Biochemist: The target is an AlpA family transcriptional regulator from Burkholderiaceae: MKQKQKQTENGNASNVGASPIDPVLRRQAVRELLGVANSTLHAWIKSGRFPAPLELGPRVRGWRRSVVENYLANCAKASTTDQ

The starting nanobody is: QVQLVESGGGLVQAGGSLRLSCAASGRTSSLEGMGWFRQAQGKEREFVATILRRVSVAYYTNSVKGRFTISRDDATNTVYLQMNSLKPEDTAIYYCAAMRKFNIDRRREVDRYDYWGQGTQVTVSS

Structural biologist: Every structure and binding outcome we discuss is a computational prediction, not a measurement.

Biochemist: Numbering each chain sequentially, what does Y59W/E109Q do to the nanobody?

Structural biologist: Predicted affinity decreases sharply against the starting design, our reference. There, Tyr59 in CDR2 rests on the target's helical Leu72 and Ala73, while Glu109 in CDR3 meets target Ala76 and makes a backbone hydrogen bond to Ser79. The larger ring or the lost charge could be responsible, but no reliable pose emerges to show new contacts.

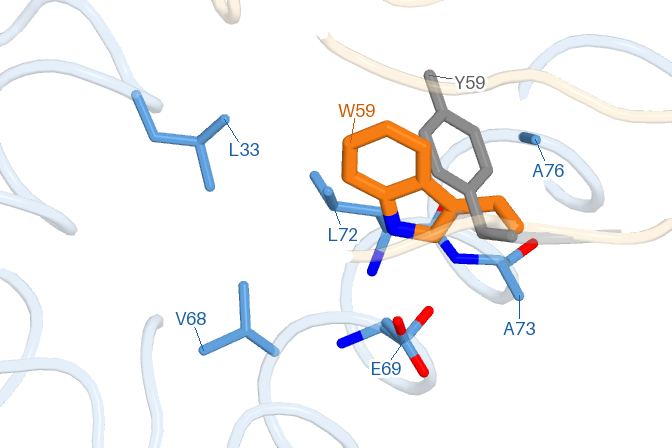
Y59W overlaid on the reference pose near target Leu72 and Ala73, with the old side chain gray, the new orange and target residues blue. Here and below, any dashes link polar atoms that lie close in one sampled model; the description keeps to bonds found in a majority of the models.

Biochemist: What about A58D/F102V?

Structural biologist: This is expected to be a much weaker binder, with no dependable placement. In the reference, CDR2's Ala58 makes a backbone hydrogen bond to target Glu69, and CDR3's Phe102 lies against target Leu34 and Leu72. Aspartate may repel the glutamate, and valine may be too short to span the leucines.

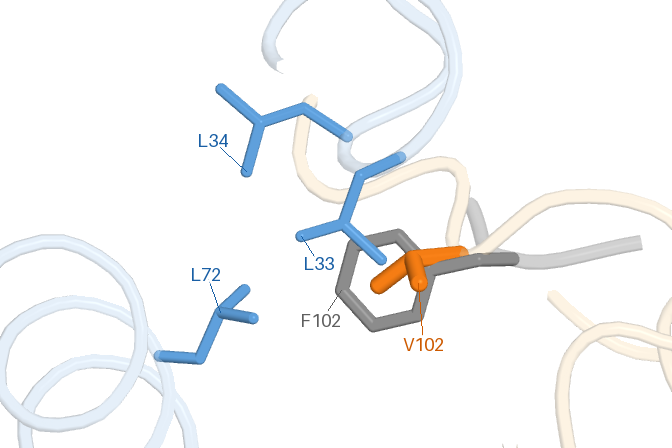
F102V beside target Leu33, Leu34 and Leu72.

Biochemist: And E109R/V110E, both in CDR3?

Structural biologist: It ranks far worse, and its pose is uncertain. Arginine reverses the charge beside target Ala76 and Ser79. Binder Val110 has no consistent target contact, which makes position 109 the likelier culprit, although neither mutation is isolated.

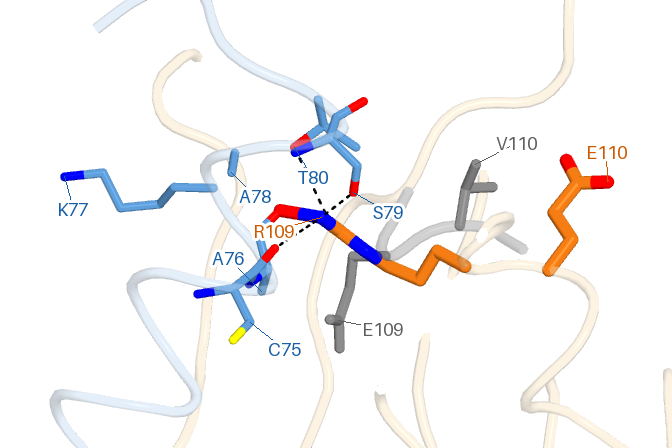
E109R/V110E along target residues Cys75 to Thr80.

Biochemist: How does R54L/E109R fare?

Structural biologist: It is predicted to diminish binding greatly. Besides repeating the charge reversal, it removes the salt bridge from CDR2's Arg54 to target Glu32. Either could matter, and the new contacts are unresolved.

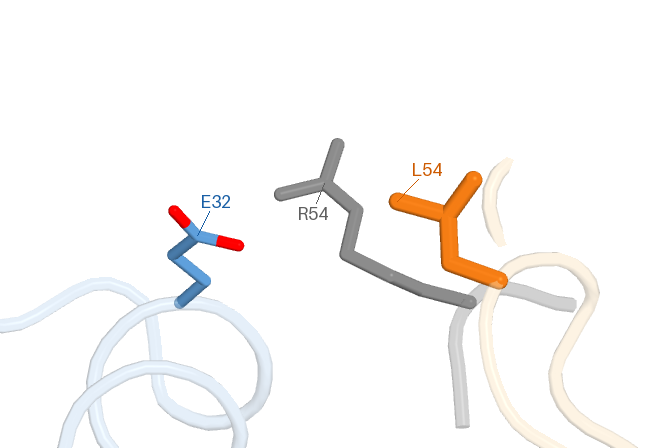
R54L overlaid on the reference pose beside target Glu32.

Biochemist: What happens with F102W/I104L?

Structural biologist: Predicted affinity drops steeply, leaving no trustworthy pose. Binder Phe102 normally sits on target Leu34 and Leu72, and its CDR3 neighbor Ile104 on target Trp44. Both replacements remain hydrophobic, suggesting that size and shape matter here too.

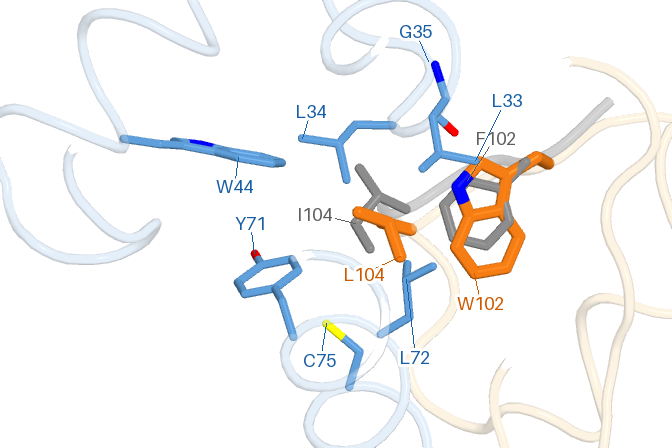
F102W/I104L with target Leu34, Trp44 and Leu72.

Biochemist: And Y59L/R112K?

Structural biologist: That design ranks much worse and cannot be placed with confidence. CDR3's Arg112 only grazes target Cys75, and lysine preserves its charge. Losing the binder's flat ring against target Leu72 and Ala73 seems the more plausible cause.

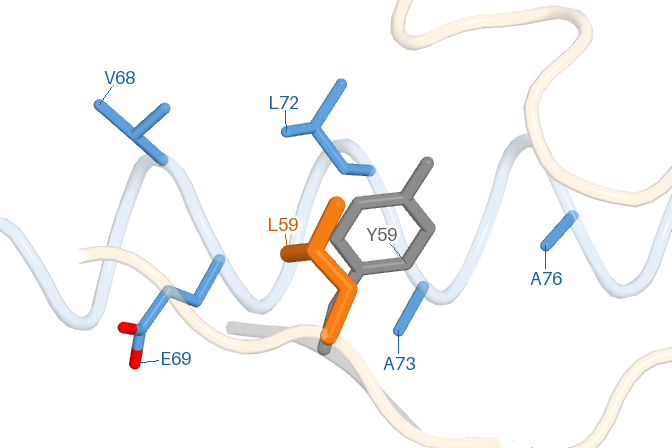
Y59L overlaid on the reference pose near target Leu72 and Ala73.

Biochemist: What comes of L52F/R108L?

Structural biologist: A far weaker binder is expected. In the reference, CDR2's Leu52 touches target Leu33, and CDR3's Arg108 lies against target Ser79. Phenylalanine might crowd the first site, or leucine might suit the polar second site poorly, but there is no firm pose to check.

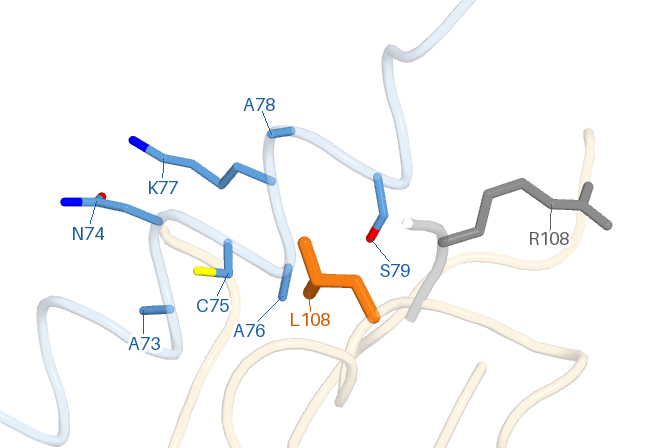
R108L overlaid on the reference pose along target residues Ala73 to Ser79.

Biochemist: How about I104V/E109I?

Structural biologist: Predicted affinity decreases greatly, and the binding geometry is unclear. Valine shortens the side chain reaching target Trp44, while isoleucine puts a branched hydrocarbon where glutamate meets target Ala76 and Ser79. Either may loosen CDR3's fit.

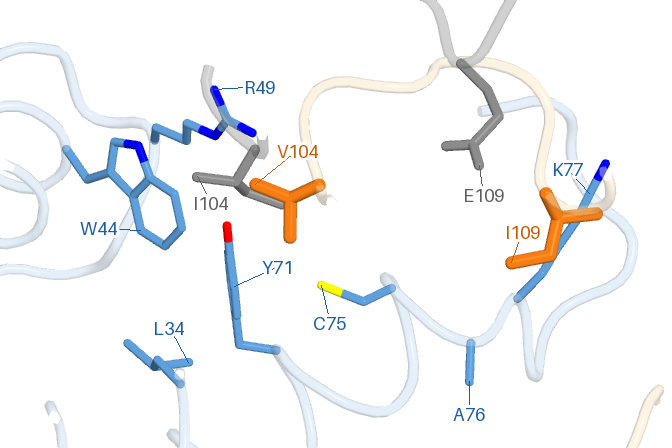
I104V/E109I with target Leu34, Trp44 and Ala76.

Biochemist: And V57I/E109I?

Structural biologist: It also ranks far worse, without a credible pose. CDR2's Val57 fits against target Arg65 and Glu69, where extra bulk may be unwelcome. However, replacing binder Glu109 is common to several poor designs and could suffice.

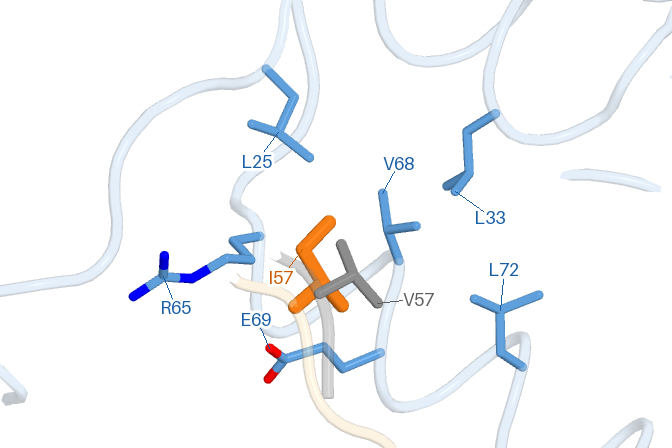
V57I overlaid on the reference pose near target Arg65 and Glu69.

Biochemist: What does S56G/D105T do?

Structural biologist: It is predicted to boost binding and becomes the reference. CDR2 position 56 only brushes target Arg65 and Glu69, before and after. In CDR3, Asp105 skims target Arg49, whereas Thr105 settles against target Trp44. Binder Val55 gains contact with target Leu25 and a backbone hydrogen bond to Arg65, and binder Arg54 reaches target Leu33, though binder Arg107 loses its backbone hydrogen bond to target Ser79. Glycine's flexibility may let CDR2 seat better, and threonine's methyl may suit the tryptophan ring, but their contributions cannot be separated.

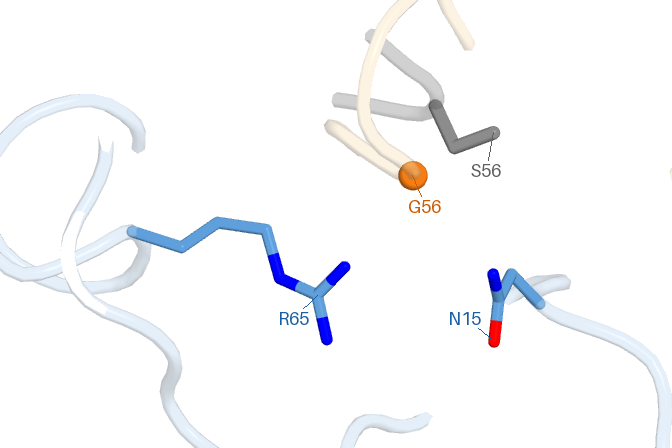
S56G with target Asn15 and Arg65.

Biochemist: On that background, what about V57P/F102I?

Structural biologist: Predicted affinity falls sharply, and no convincing pose remains. In the reference, binder Val57 contacts target Leu33, Arg65 and Glu69, and proline may distort that stretch of backbone. Isoleucine also removes the aromatic face presented to target Leu34 and Leu72.

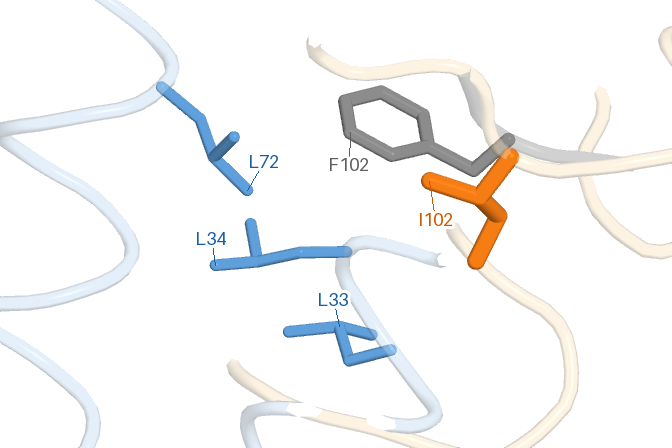
F102I overlaid on the reference pose near target Leu33, Leu34 and Leu72.

Biochemist: And N103S/E109R?

Structural biologist: This is expected to be a much weaker binder, of uncertain orientation. CDR3's Asn103 has only a glancing contact with target Leu34, while binder Glu109 rests on target Ala76. E109R fares badly with different partners, suggesting that arginine is unsuitable there, perhaps because target Lys77 is nearby.

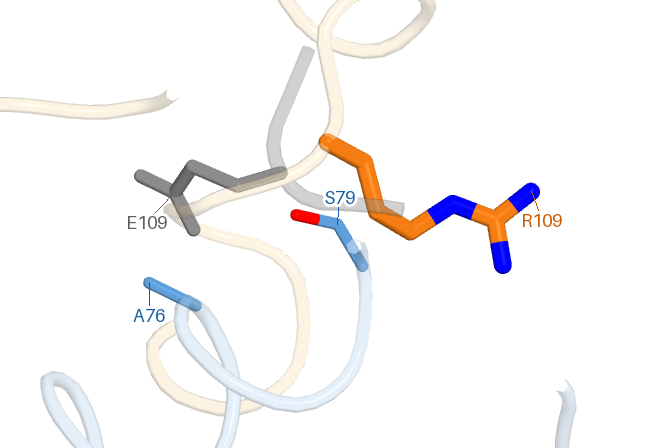
E109R overlaid on the reference pose beside target Ala76 and Ser79.

Biochemist: How does L52I/F102Y compare?

Structural biologist: Predicted affinity increases, so both mutations join S56G/D105T in the reference. Binder Ile52 keeps the contact with target Leu33, and Tyr102 keeps an aromatic ring on target Leu34 and Leu72. Meanwhile, binder Arg54 and Thr105 lose their packing against target Leu33 and Trp44, respectively. A subtly better fit is possible, but the contacts do not explain the gain.

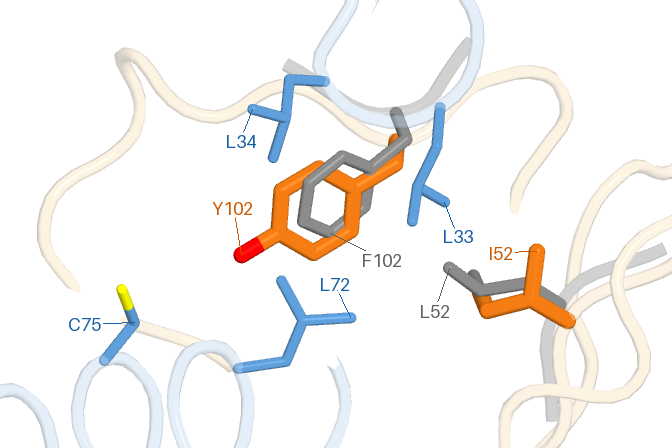
L52I/F102Y with target Leu33, Leu34 and Leu72.

Biochemist: What follows from Y102F/I104V?

Structural biologist: It ranks far worse. The restored phenylalanine keeps target Leu72 but trades Leu34 for Leu33. Binder Val104 retains target Trp44 and adds packing and a backbone-to-backbone hydrogen bond with Leu34. Binder Gly56 gains a backbone hydrogen bond to target Arg65, while binder Glu109 loses its own to target Ser79. CDR3 may be shifting unfavorably despite the added contacts.

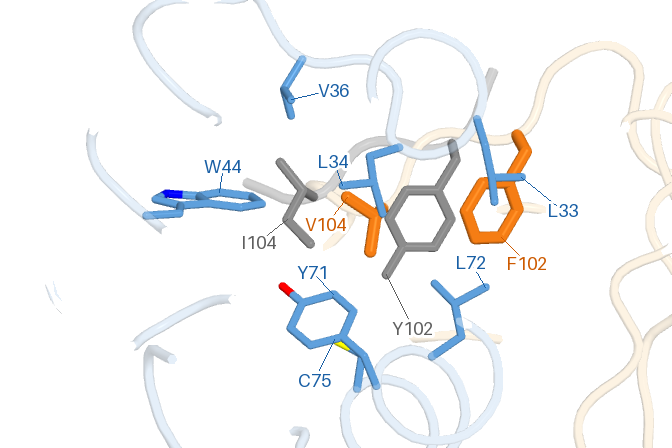
Y102F/I104V with target Leu33, Leu34, Trp44 and Leu72.

Biochemist: And Y59F/R108Q?

Structural biologist: The pair is predicted to diminish binding severely, with no reliable placement. The reference's Tyr59 lies across target Glu69, Leu72 and Ala73, and its Arg108 against target Ser79. Since the ring survives, the missing hydroxyl or the missing positive charge may be what matters.

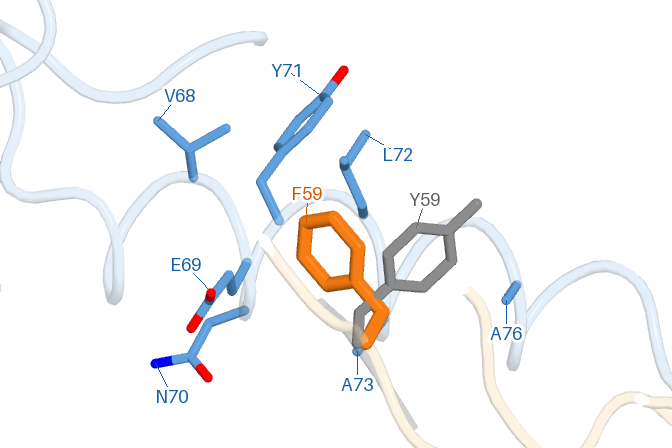
Y59F overlaid on the reference pose near target Glu69, Leu72 and Ala73.

Biochemist: What about A58G/R108Y?

Structural biologist: Predicted affinity decreases greatly, and the new contacts cannot be trusted. Glycine could still form binder Ala58's backbone hydrogen bond to target Glu69, but may make the segment too mobile. Tyrosine replaces a flexible, charged side chain with a rigid ring that may fit poorly beside target Ser79.

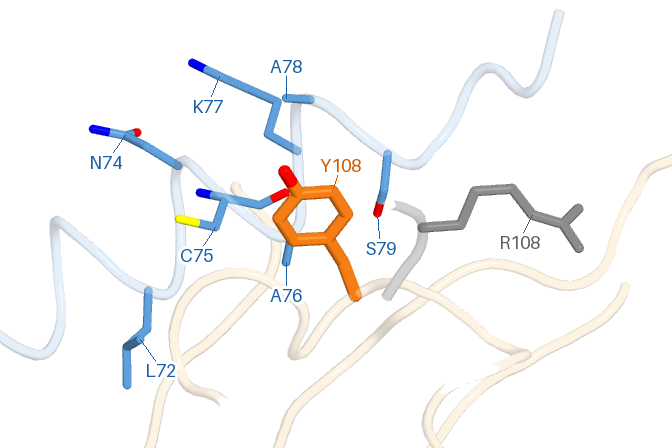
R108Y overlaid on the reference pose near target Ala76 and Ser79.

Biochemist: How does R107E/R112N turn out?

Structural biologist: It ranks much worse and lacks a dependable pose. Both CDR3 arginines only graze target Cys75, with Arg107 also skimming target Ser79, so direct contacts explain little. Their charge or their influence on loop shape may matter.

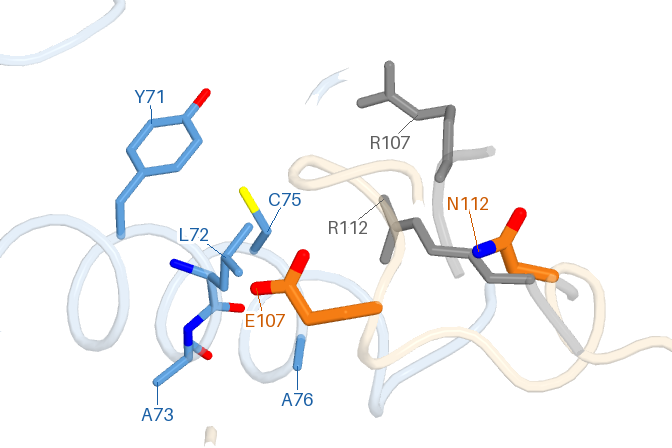
R107E/R112N overlaid on the reference pose near target Cys75 and Ala76.

Biochemist: And R54L/G56S?

Structural biologist: A weaker binder is expected, though this setback is smaller. Binder Arg54 hardly reaches target Glu32 in the reference, whereas Leu54 lies against Glu32 and Leu33. Binder Ser56, like glycine, just brushes target Arg65 and Glu69, and binder Ile104 gains a backbone-to-backbone hydrogen bond with target Leu34. These contacts do not account for the decline, which might reflect lost flexibility or charge.

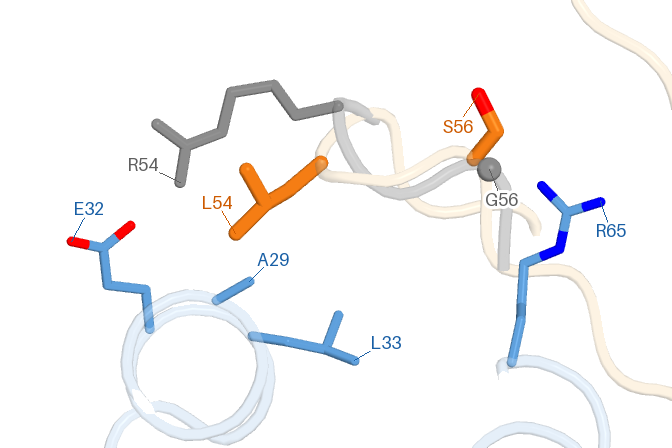
R54L/G56S with target Glu32, Leu33 and Arg65.

Biochemist: What does G56Y/Y59V do?

Structural biologist: Predicted affinity drops steeply. Binder Tyr56 merely skims target Arg65, and Val59 keeps target Leu72 and Ala73 but no longer reaches Glu69. Binder Ile104 gains packing on target Cys75 and the backbone bond with Leu34. Losing the ring at 59 or glycine's freedom at 56 may outweigh those additions.

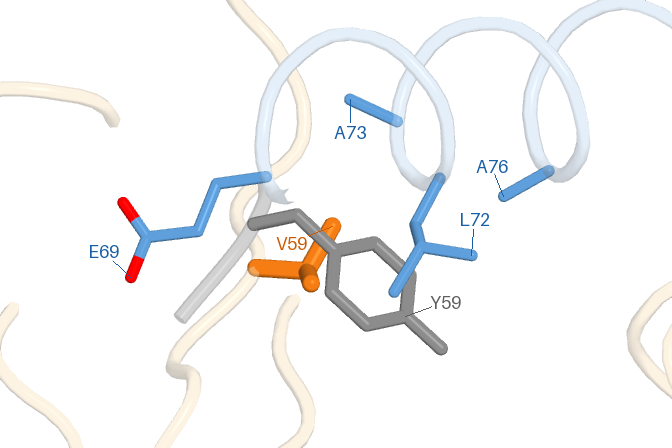
Y59V with target Glu69, Leu72, Ala73 and Ala76.

Biochemist: Which design is best overall?

Structural biologist: The one carrying L52I/S56G/F102Y/D105T. It ranks better than the start, and its interface is predicted with moderate confidence.

Its sequence is: QVQLVESGGGLVQAGGSLRLSCAASGRTSSLEGMGWFRQAQGKEREFVATIIRRVGVAYYTNSVKGRFTISRDDATNTVYLQMNSLKPEDTAIYYCAAMRKYNITRRREVDRYDYWGQGTQVTVSS

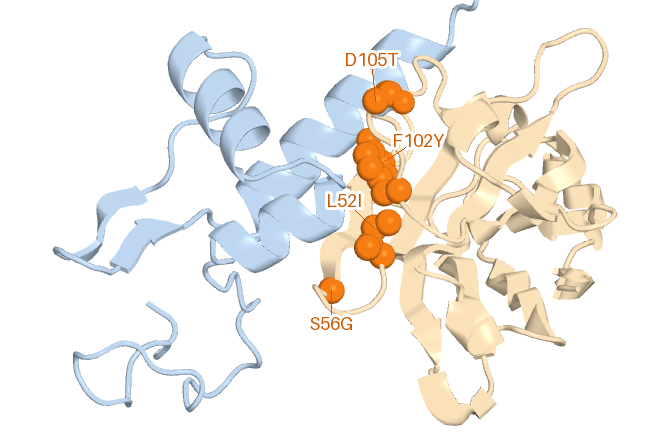
The final complex, with the target pale blue, the binder pale orange and the L52I/S56G/F102Y/D105T positions as orange spheres.

Biochemist: So what does this target want from a binder?

Structural biologist: The predictions favor closely fitted hydrophobic side chains on a mostly helical surface. Two binder aromatics are central: Tyr59 on target Glu69, Leu72 and Ala73, and Tyr102 on target Leu34 and Leu72. Branched aliphatic residues surround them, with Ile52 on target Leu33, Val55 on target Leu25, Val57 on target Arg65 and Glu69, and Ile104 on target Trp44. Framework Phe47 covers target Ala76.

They also favor keeping binder Ala58 and Glu109, with their backbone hydrogen bonds to target Glu69 and Ser79, and the long, charged binder Arg108 beside that serine. Glycine at 56 and threonine at 105 are favored as a pair.

The predictions argue against replacing binder Tyr59 or Glu109, putting an aliphatic residue at 102, reshaping Ile104 or removing the CDR3 arginines at 107, 108 and 112. Because the mutations come in pairs, each single-position preference is an inference. Added contacts alone are a poor guide, since several designs gain them and still rank worse.